# Nanobody variants against the ATP synthase epsilon chain

The target is the epsilon chain of ATP synthase from *Clostridium*, a subunit of the enzyme's central stalk.

Target sequence: MAKNIKLTILTPEKEFYSGEILRLNTEGEDGRFTILASHVPMVSPLKPTVTIFTDLAGKELKVFTSTGILRVYTDNVEILCSACEWPEDIDILRTKKAKERAEERLLHTDGIDLKRAENAILRSIMRMKTKE

The site considered here consists mostly of β-strand residues, with smaller contributions from loops and a helix. The binder is a 119-residue nanobody (VHH), numbered sequentially rather than by an antibody scheme.

Starting nanobody: EVQLVESGGGVVQPGGSLRLSCAASGFTFSNKQLYWYRQAAGIERELIASITPRGSATYVDSVKGRFTISRDNSENTMYLQMNSLRAEDTGLYYCATYARVGGQYDYVWGQGTLVTVSS

Backbone model:
């Protein structure tokens, strides 16, 4: 008896996605994890990553999700993230240039600015992976 | 207020075509995953097609190649083009989505449109 998950993805600017799904895979501090129906309640910070979820017809869908928070309660999953993008909306050339700029900053940066550069590189890598 | 309204059903012969429409109101349409379901007599509703906010379509095997789902976000309308219809396609066709109703997300259904495929 398969149960479904109700997924809502929000950014500060808008509701990004609302739909019913079979499973969700995303990435927290300790690595990737999967949410299925009847998962125990949880809250997890999210890293910039490719979030993958399976629609009711069994198709895997990919979105880029930035830093955020995932909440599971009952059969609801909420993702609150700074940015979320469909593969079709990601500009690969702009993303590659942003990665190159962040890599250059990494060579000349320490401390807090180092962490910002690393996070910018991670976001760029994951945007590119979302399009693959 | 929050509504989905199906239309376009009717009686057709085997091999015929129909185009169903699903008009939405009362909620933000453009970010919703949308679904077509059908229900034959004595059987539970079955999902037959879905479409992402960006227009990527998915079909169950029984309708793949014969049915085409599409959406027009500027008109708040989803469509189902049904070609090469067969007797087993007879049933009530519903559109559905998961949308905010009264401050909470809930599943919203239309009332259905009847498709009859018979000689």
């Amino acid at each position: 008896m398969a149960k479904n998950i109700k997924l809502t993805i929000l950014t500060p600017e808008k509701e990004f996605y609302s739909g019913e799904i079979l499973r969700l895979n995303t990435e927290g501090e300790d690595g990737r994890f999967t949410i299925l129906a009847s998962h125990v309640p949880m809250v997890s910070p999210l890293k910039p990553t490719v979030t993958i979820f399976t629609d009711l017809a069994g198709k895997e869908l990919k979105v880029f999700t930035s830093t955020g928070i995932l909440r599971v309660y009952t059969d609801n999953v909420e993702i609150l993230c700074s940015a979320c993008e469909w593969p079709e909306d990601i500009d690969i050339l702009r993303t590659k240039k942003a990665k190159e700029r962040a890599e250059e900053r990494l060579l000349h940066t320490d401390g807090i600015d180092l962490k910002r550069a690393e996070n910018a590189i991670l976001r760029s890598i994951m945007r590119m992976k979302t399009k693959e | 207020e929050v509504q989905l309204v199906e239309s376009g059903g009717g009686v057709v012969q085997p091999g015929g075509s129909l185009r169903l429409s699903c008009a939405a109101s009362g909620f933000t349409f453009s970010n919703k995953q949308l679904y077509w379901y059908r229900q034959a007599a004595g059987i539970e509703r079955e999902l037959i097609a879905s479409i992402t906010p960006r227009g990527s379509a998915t079909y169950v095997d029984s309708v793949k190649g014969r049915f085409t789902i599409s959406r027009d976000n500027s008109e708040n309308t989803m469509y189902l083009q049904m070609n090469s219809l067969r007797a087993e396609d007879t049933g009530l066709y519903y559109c559905a989505t998961y949308a905010r109703v009264g401050g909470q997300y809930d599943y919203v259904w239309g009332q259905g449109t009847l498709v009859t495929v018979s000689s």

All structures, and every gain, loss or absence of change described below, are computed rather than measured. Each mutant is made from, and compared with, the working design, meaning the best sequence so far. Initially this is the starting nanobody, which has no reliably modelled position on the target.

## 1. Y105→R

The CDR3 mutation Y105→R leaves predicted affinity about the same. Neither the aromatic nor the positively charged version can be placed confidently on the target, so there are no contacts to compare. The starting sequence remains the working design.

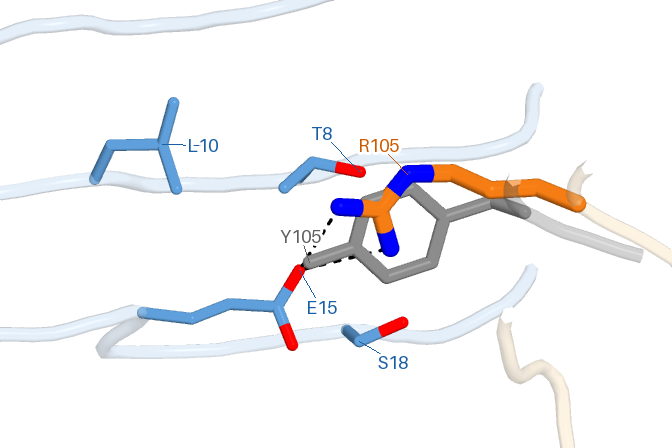
Y105→R near target T8, L10, E15 and S18, with the old side chain gray, the new one orange and target residues blue. These views use one predicted model apiece and draw its polar contacts as dashes; the description keeps to bonds found in a majority of the models.

## 2. N31→G

With N31→G in CDR1, predicted affinity increases greatly. A well-defined complex appears, in which the backbone of G31 hydrogen-bonds to that of target S18. Glycine lacks a side chain and allows unusual backbone angles, either of which may let the loop lie against the target strand. The mutation is carried forward.

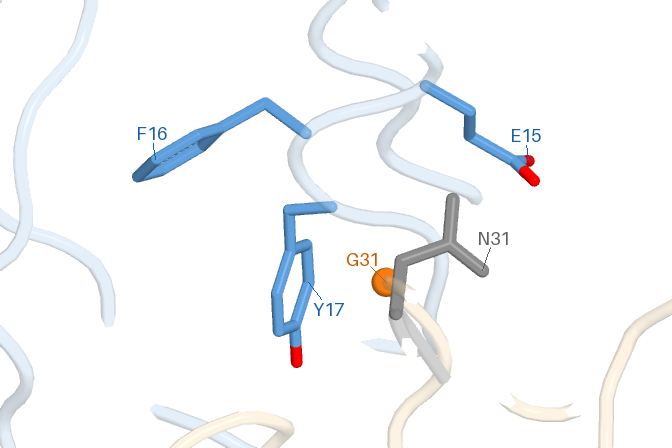
N31→G beside target E15, F16 and Y17.

## 3. Q33→W and Y105→F

Combining Q33→W and Y105→F gives a far poorer predicted binder, with no dependable placement. In the working design, Q33 lies against and hydrogen-bonds to target Y17, while its backbone pairs with target S18. Binder Y105 touches target T8 and hydrogen-bonds to target E15. Tryptophan may crowd its site, and phenylalanine lacks the hydroxyl, but their effects cannot be separated.

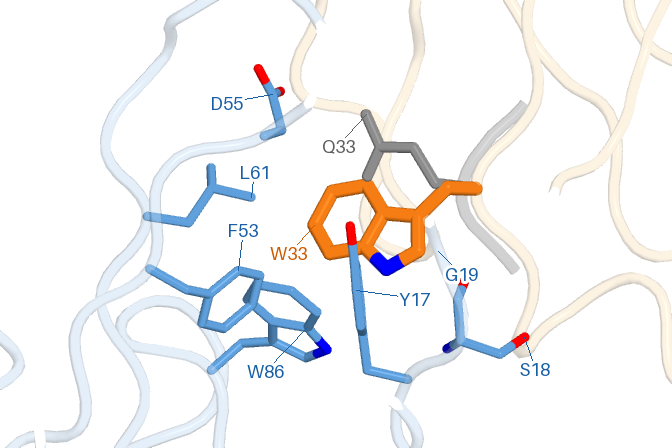
Q33→W, overlaid on the earlier design's pose, with target Y17, S18, D55 and L61.

## 4. G31→Y and K32→R

The modelled interaction gets much weaker with G31→Y and K32→R, and the complex is no longer well defined. Beforehand, G31 pairs with the backbone of target S18, and K32 forms a salt bridge with target E15. Arginine keeps the charge, making the bulky tyrosine a plausible cause, although the altered geometry at position 32 could also matter.

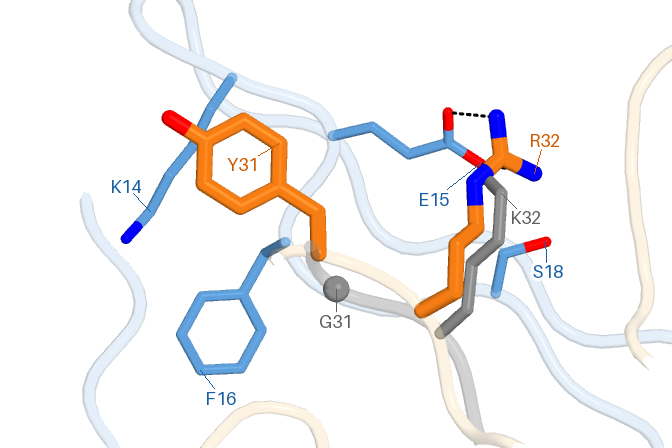
G31→Y and K32→R with target K14, E15, F16 and S18.

## 5. G31→R and R54→Y

The mutant carrying G31→R and R54→Y scores far below the working design, and its position becomes uncertain. Before mutation, R54 in CDR2 rests on target W86, E88 and D89, forming a salt bridge with the last. Tyrosine removes that charge, while arginine at position 31 may obstruct the backbone bond to target S18.

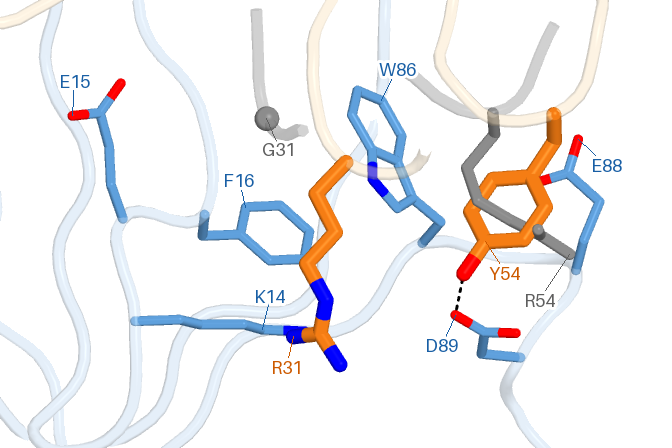
G31→R and R54→Y with target E15, F16, W86, E88 and D89.

## 6. G31→V and Y105→I

Together, G31→V and Y105→I are predicted to diminish binding sharply, leaving no reliable complex. Branched valine restricts the backbone where glycine bonds to target S18, and isoleucine cannot reproduce tyrosine's hydrogen bond to target E15. Either could account for the loss.

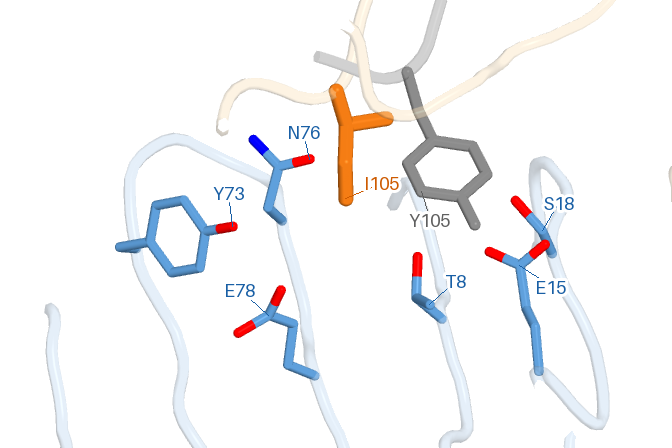
Y105→I among target T8, E15, S18 and Y73.

## 7. K32→R and P53→Y

Predicted affinity decreases steeply with K32→R and P53→Y. In the working design, K32 pairs with target E15 and the compact P53 ring in CDR2 sits against target Y17 and W86. The mutant cannot be placed with confidence. Tyrosine may be too large for that aromatic surface, though this pairing does not exclude a cost from arginine.

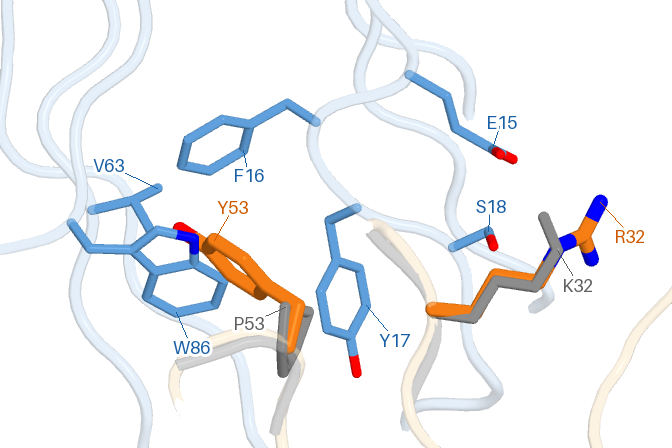
K32→R and P53→Y, overlaid on the earlier design's pose, with target E15, Y17, V63 and W86.

## 8. R54→Q and Y98→L

R54→Q with Y98→L yields a better predicted binder, and both mutations enter the working design. Q54 still touches target W86 and E88, with a hydrogen bond to target D89 replacing the salt bridge. In CDR3, L98 retains contact with target K6 and G19 but gives up tyrosine's packing and hydrogen bond with target E20.

Elsewhere, binder D106 gains a salt bridge with target K6, while binder L47 and T58 lose contact with target A57 and K59, respectively. The smaller leucine may let CDR3 settle into the new charge pair, but neither mutation can be credited alone.

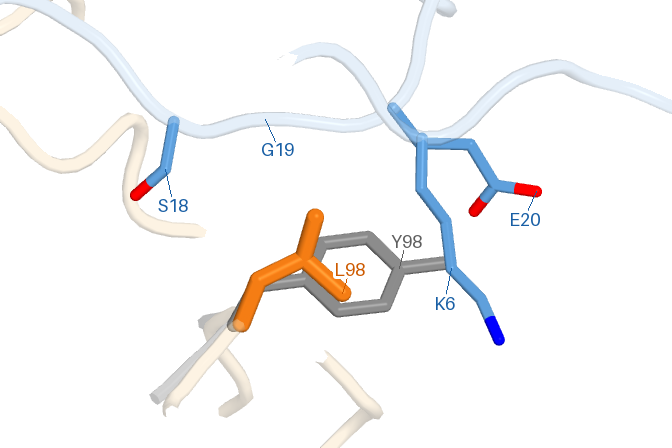
Y98→L beside target K6, S18, G19 and E20.

## 9. Q54→F

The Q54→F mutant scores about level with the working design and is not retained. Phenylalanine keeps the contacts with target W86 and E88, loses the hydrogen bond to target D89 and reaches target L61. Added nonpolar contact may offset the lost bond, or neither may contribute much.

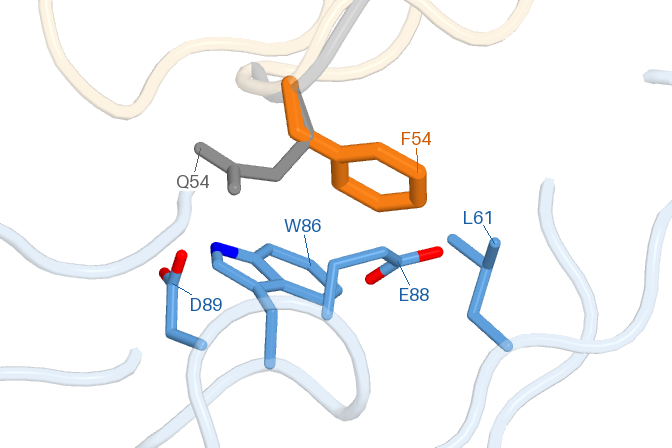
Q54→F with target L61, W86, E88 and D89.

## 10. P53→Y

On its own, P53→Y makes the modelled interaction much weaker. Proline's fit against target Y17 and W86 gives way to an undefined complex. This mutation could therefore suffice to explain mutant 7. An aromatic partner apparently suits these two rings less than a compact residue that also constrains the loop.

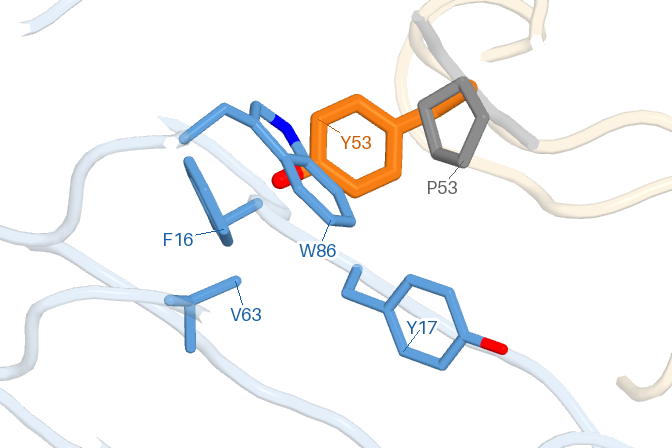
P53→Y, overlaid on the earlier design's pose, with target F16, Y17, V63 and W86.

## 11. L98→D and Y105→T

A large decrease in predicted affinity follows L98→D and Y105→T, and no reliable arrangement remains. L98 previously touches target K6 and G19; aspartate there may be repelled by nearby target E20. Threonine is probably too short to replace Y105, which spans target T8, E15 and S18. Their separate costs are unknown.

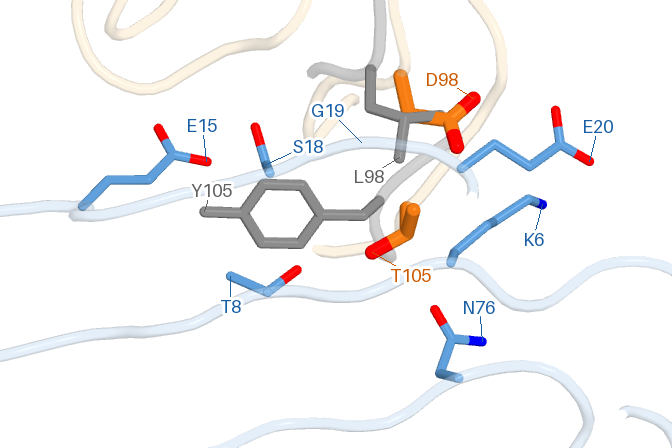
L98→D and Y105→T, overlaid on the earlier design's pose, with target K6, T8, E15 and E20.

## 12. P53→L and Y105→R

P53→L plus Y105→R produces a much poorer predicted binder of uncertain orientation. Leucine remains nonpolar but lacks proline's ring against target Y17 and W86. Arginine could in principle pair with target E15, yet it sacrifices tyrosine's aromatic face. Its neutrality in mutant 1 says little here, because that background had no defined interface to lose.

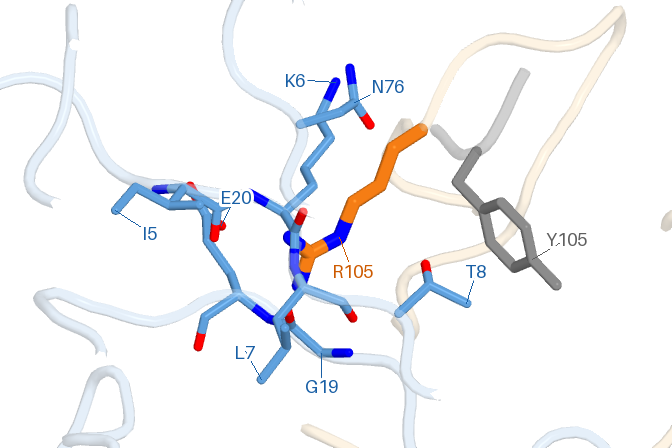
Y105→R, overlaid on the earlier design's pose, with target K6, T8, E20 and N76.

## 13. Y107→T

The CDR3 mutation Y107→T is predicted to boost binding and joins the working design. Threonine keeps a hydrogen bond to target E20 without tyrosine's packing against it. Binder L98 now reaches that glutamate, while binder Q33 loses a hydrogen bond to target D55. The shorter side chain plausibly supplies the hydroxyl while leaving room for leucine.

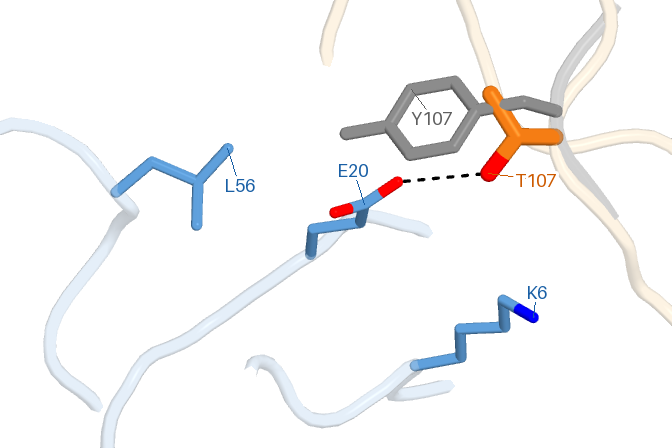
Y107→T near target K6, E20 and L56.

## 14. P53→S

With P53→S, the nanobody scores far below the working design. Serine only grazes target W86 and loses proline's contact with target Y17; a contact gained between binder L47 and target A57 does not compensate. Since both a small polar residue and a large aromatic one fare poorly, proline's particular shape or rigidity appears important.

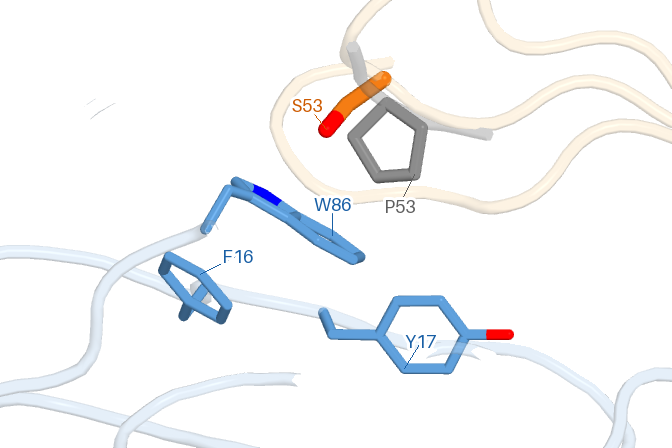
P53→S beside target F16, Y17 and W86.

## 15. Q104→R

Predicted affinity is essentially unchanged by Q104→R in CDR3, so glutamine stays. It merely brushes target Y73 and N76, and arginine similarly skims target T74 and N76. Binder L47 gains contact with target A57 without evident benefit. Position 104 seems peripheral to the interface.

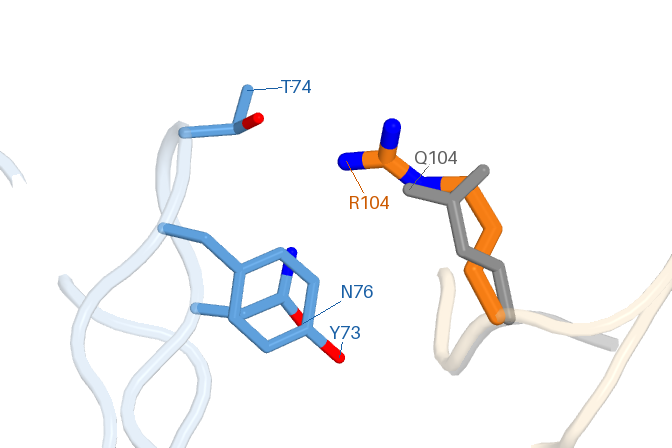
Q104→R near target Y73, T74 and N76.

## 16. Q33→E

The modelled interaction becomes far weaker with Q33→E. Glutamine's contacts with target Y17 and S18 give way to an uncertain placement. Glutamate is almost the same size, but its side chain is negative and cannot donate a hydrogen bond. The loss of a donor, or repulsion from nearby target D55, is a likelier explanation than crowding.

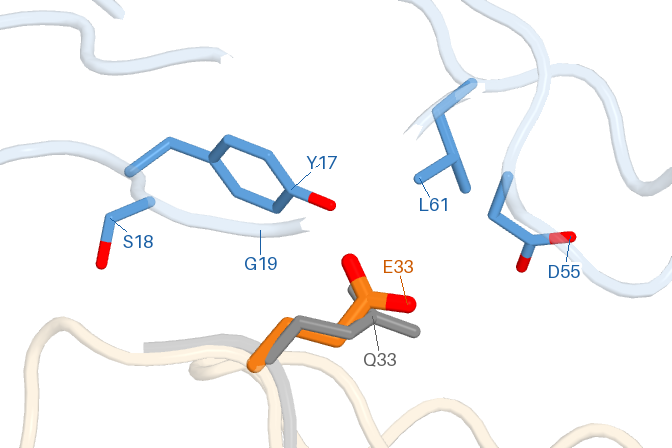
Q33→E, overlaid on the earlier design's pose, with target Y17, S18, G19, D55 and L61.

## 17. Q33→I and L98→Q

Q33→I and L98→Q together are predicted to diminish binding greatly, and the complex loses definition. Isoleucine has no side-chain group to hydrogen-bond with target Y17. Glutamine introduces polarity where L98 lies across target K6, S18, G19 and E20. Both may contribute.

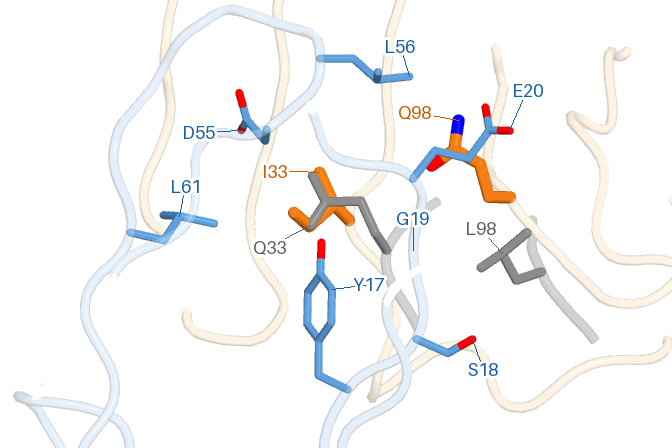
Q33→I and L98→Q with target Y17, S18, G19, E20 and D55.

## 18. Q54→G and L98→W

Pairing Q54→G with L98→W decreases predicted affinity substantially. Glycine gives up the contact with target W86, and tryptophan keeps target K6 and S18 but loses G19 and E20. Binder Y105 no longer rests on target E15 and S18, and the salt bridge from binder D106 to target K6 disappears.

Contacts gained by binder L47 with target A57, and by binder T58 with target D55 and K59, do not make up the difference. The bulky tryptophan may displace CDR3, although its effect is not isolated.

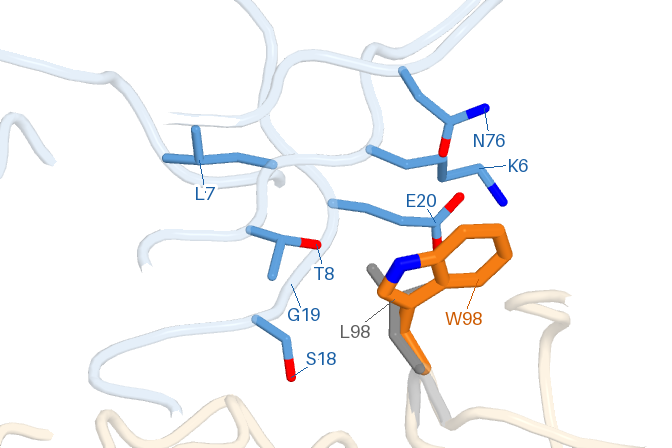
L98→W among target K6, T8, S18, G19 and E20.

## The final design and what the predictions favor

The best design overall is mutant 13, which carries N31→G, R54→Q, Y98→L and Y107→T. It scores far above the starting nanobody and has a confidently modelled interface.

Final nanobody: EVQLVESGGGVVQPGGSLRLSCAASGFTFSGKQLYWYRQAAGIERELIASITPQGSATYVDSVKGRFTISRDNSENTMYLQMNSLRAEDTGLYYCATLARVGGQYDTVWGQGTLVTVSS

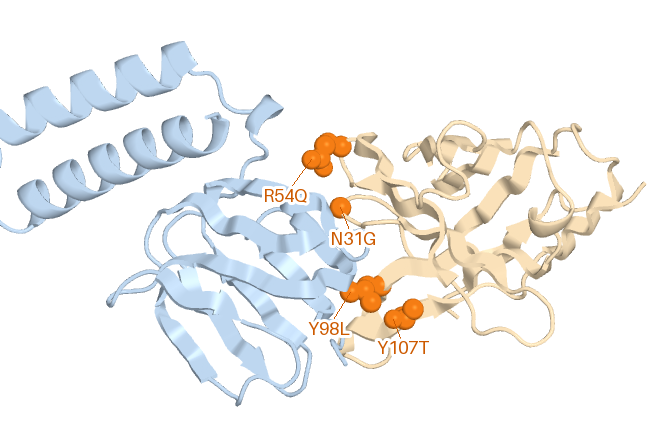
The final complex, with the target pale blue, the binder pale orange and side chains that differ from the start as orange spheres.

The predictions favor a CDR1 that pairs backbone to backbone with target S18. This goes with glycine at binder position 31, lysine at 32 opposite target E15, and a neutral amide at 33 against target Y17. In CDR2, they favor proline at 53 against target Y17 and W86. Single mutations support the choices at 31, 33 and 53, whereas 32 changes only in combination.

In CDR3, the favored arrangement has a medium-sized nonpolar residue at 98, tyrosine at 105 bonding to target E15, aspartate at 106 paired with target K6, and a small hydroxyl-bearing residue at 107 for target E20. The preferences at 98 and 105 rest on double mutants, and that at 106 on contacts alone. Binder positions 54 and 104 allow some latitude, tolerating phenylalanine and arginine, respectively.

The predictions argue most clearly against replacing binder P53 or placing a negative charge at 33. Mutants that add a side chain at 31, or put a polar residue or tryptophan in place of L98, also fare poorly, suggesting that close fit along the target strand matters more than added bulk.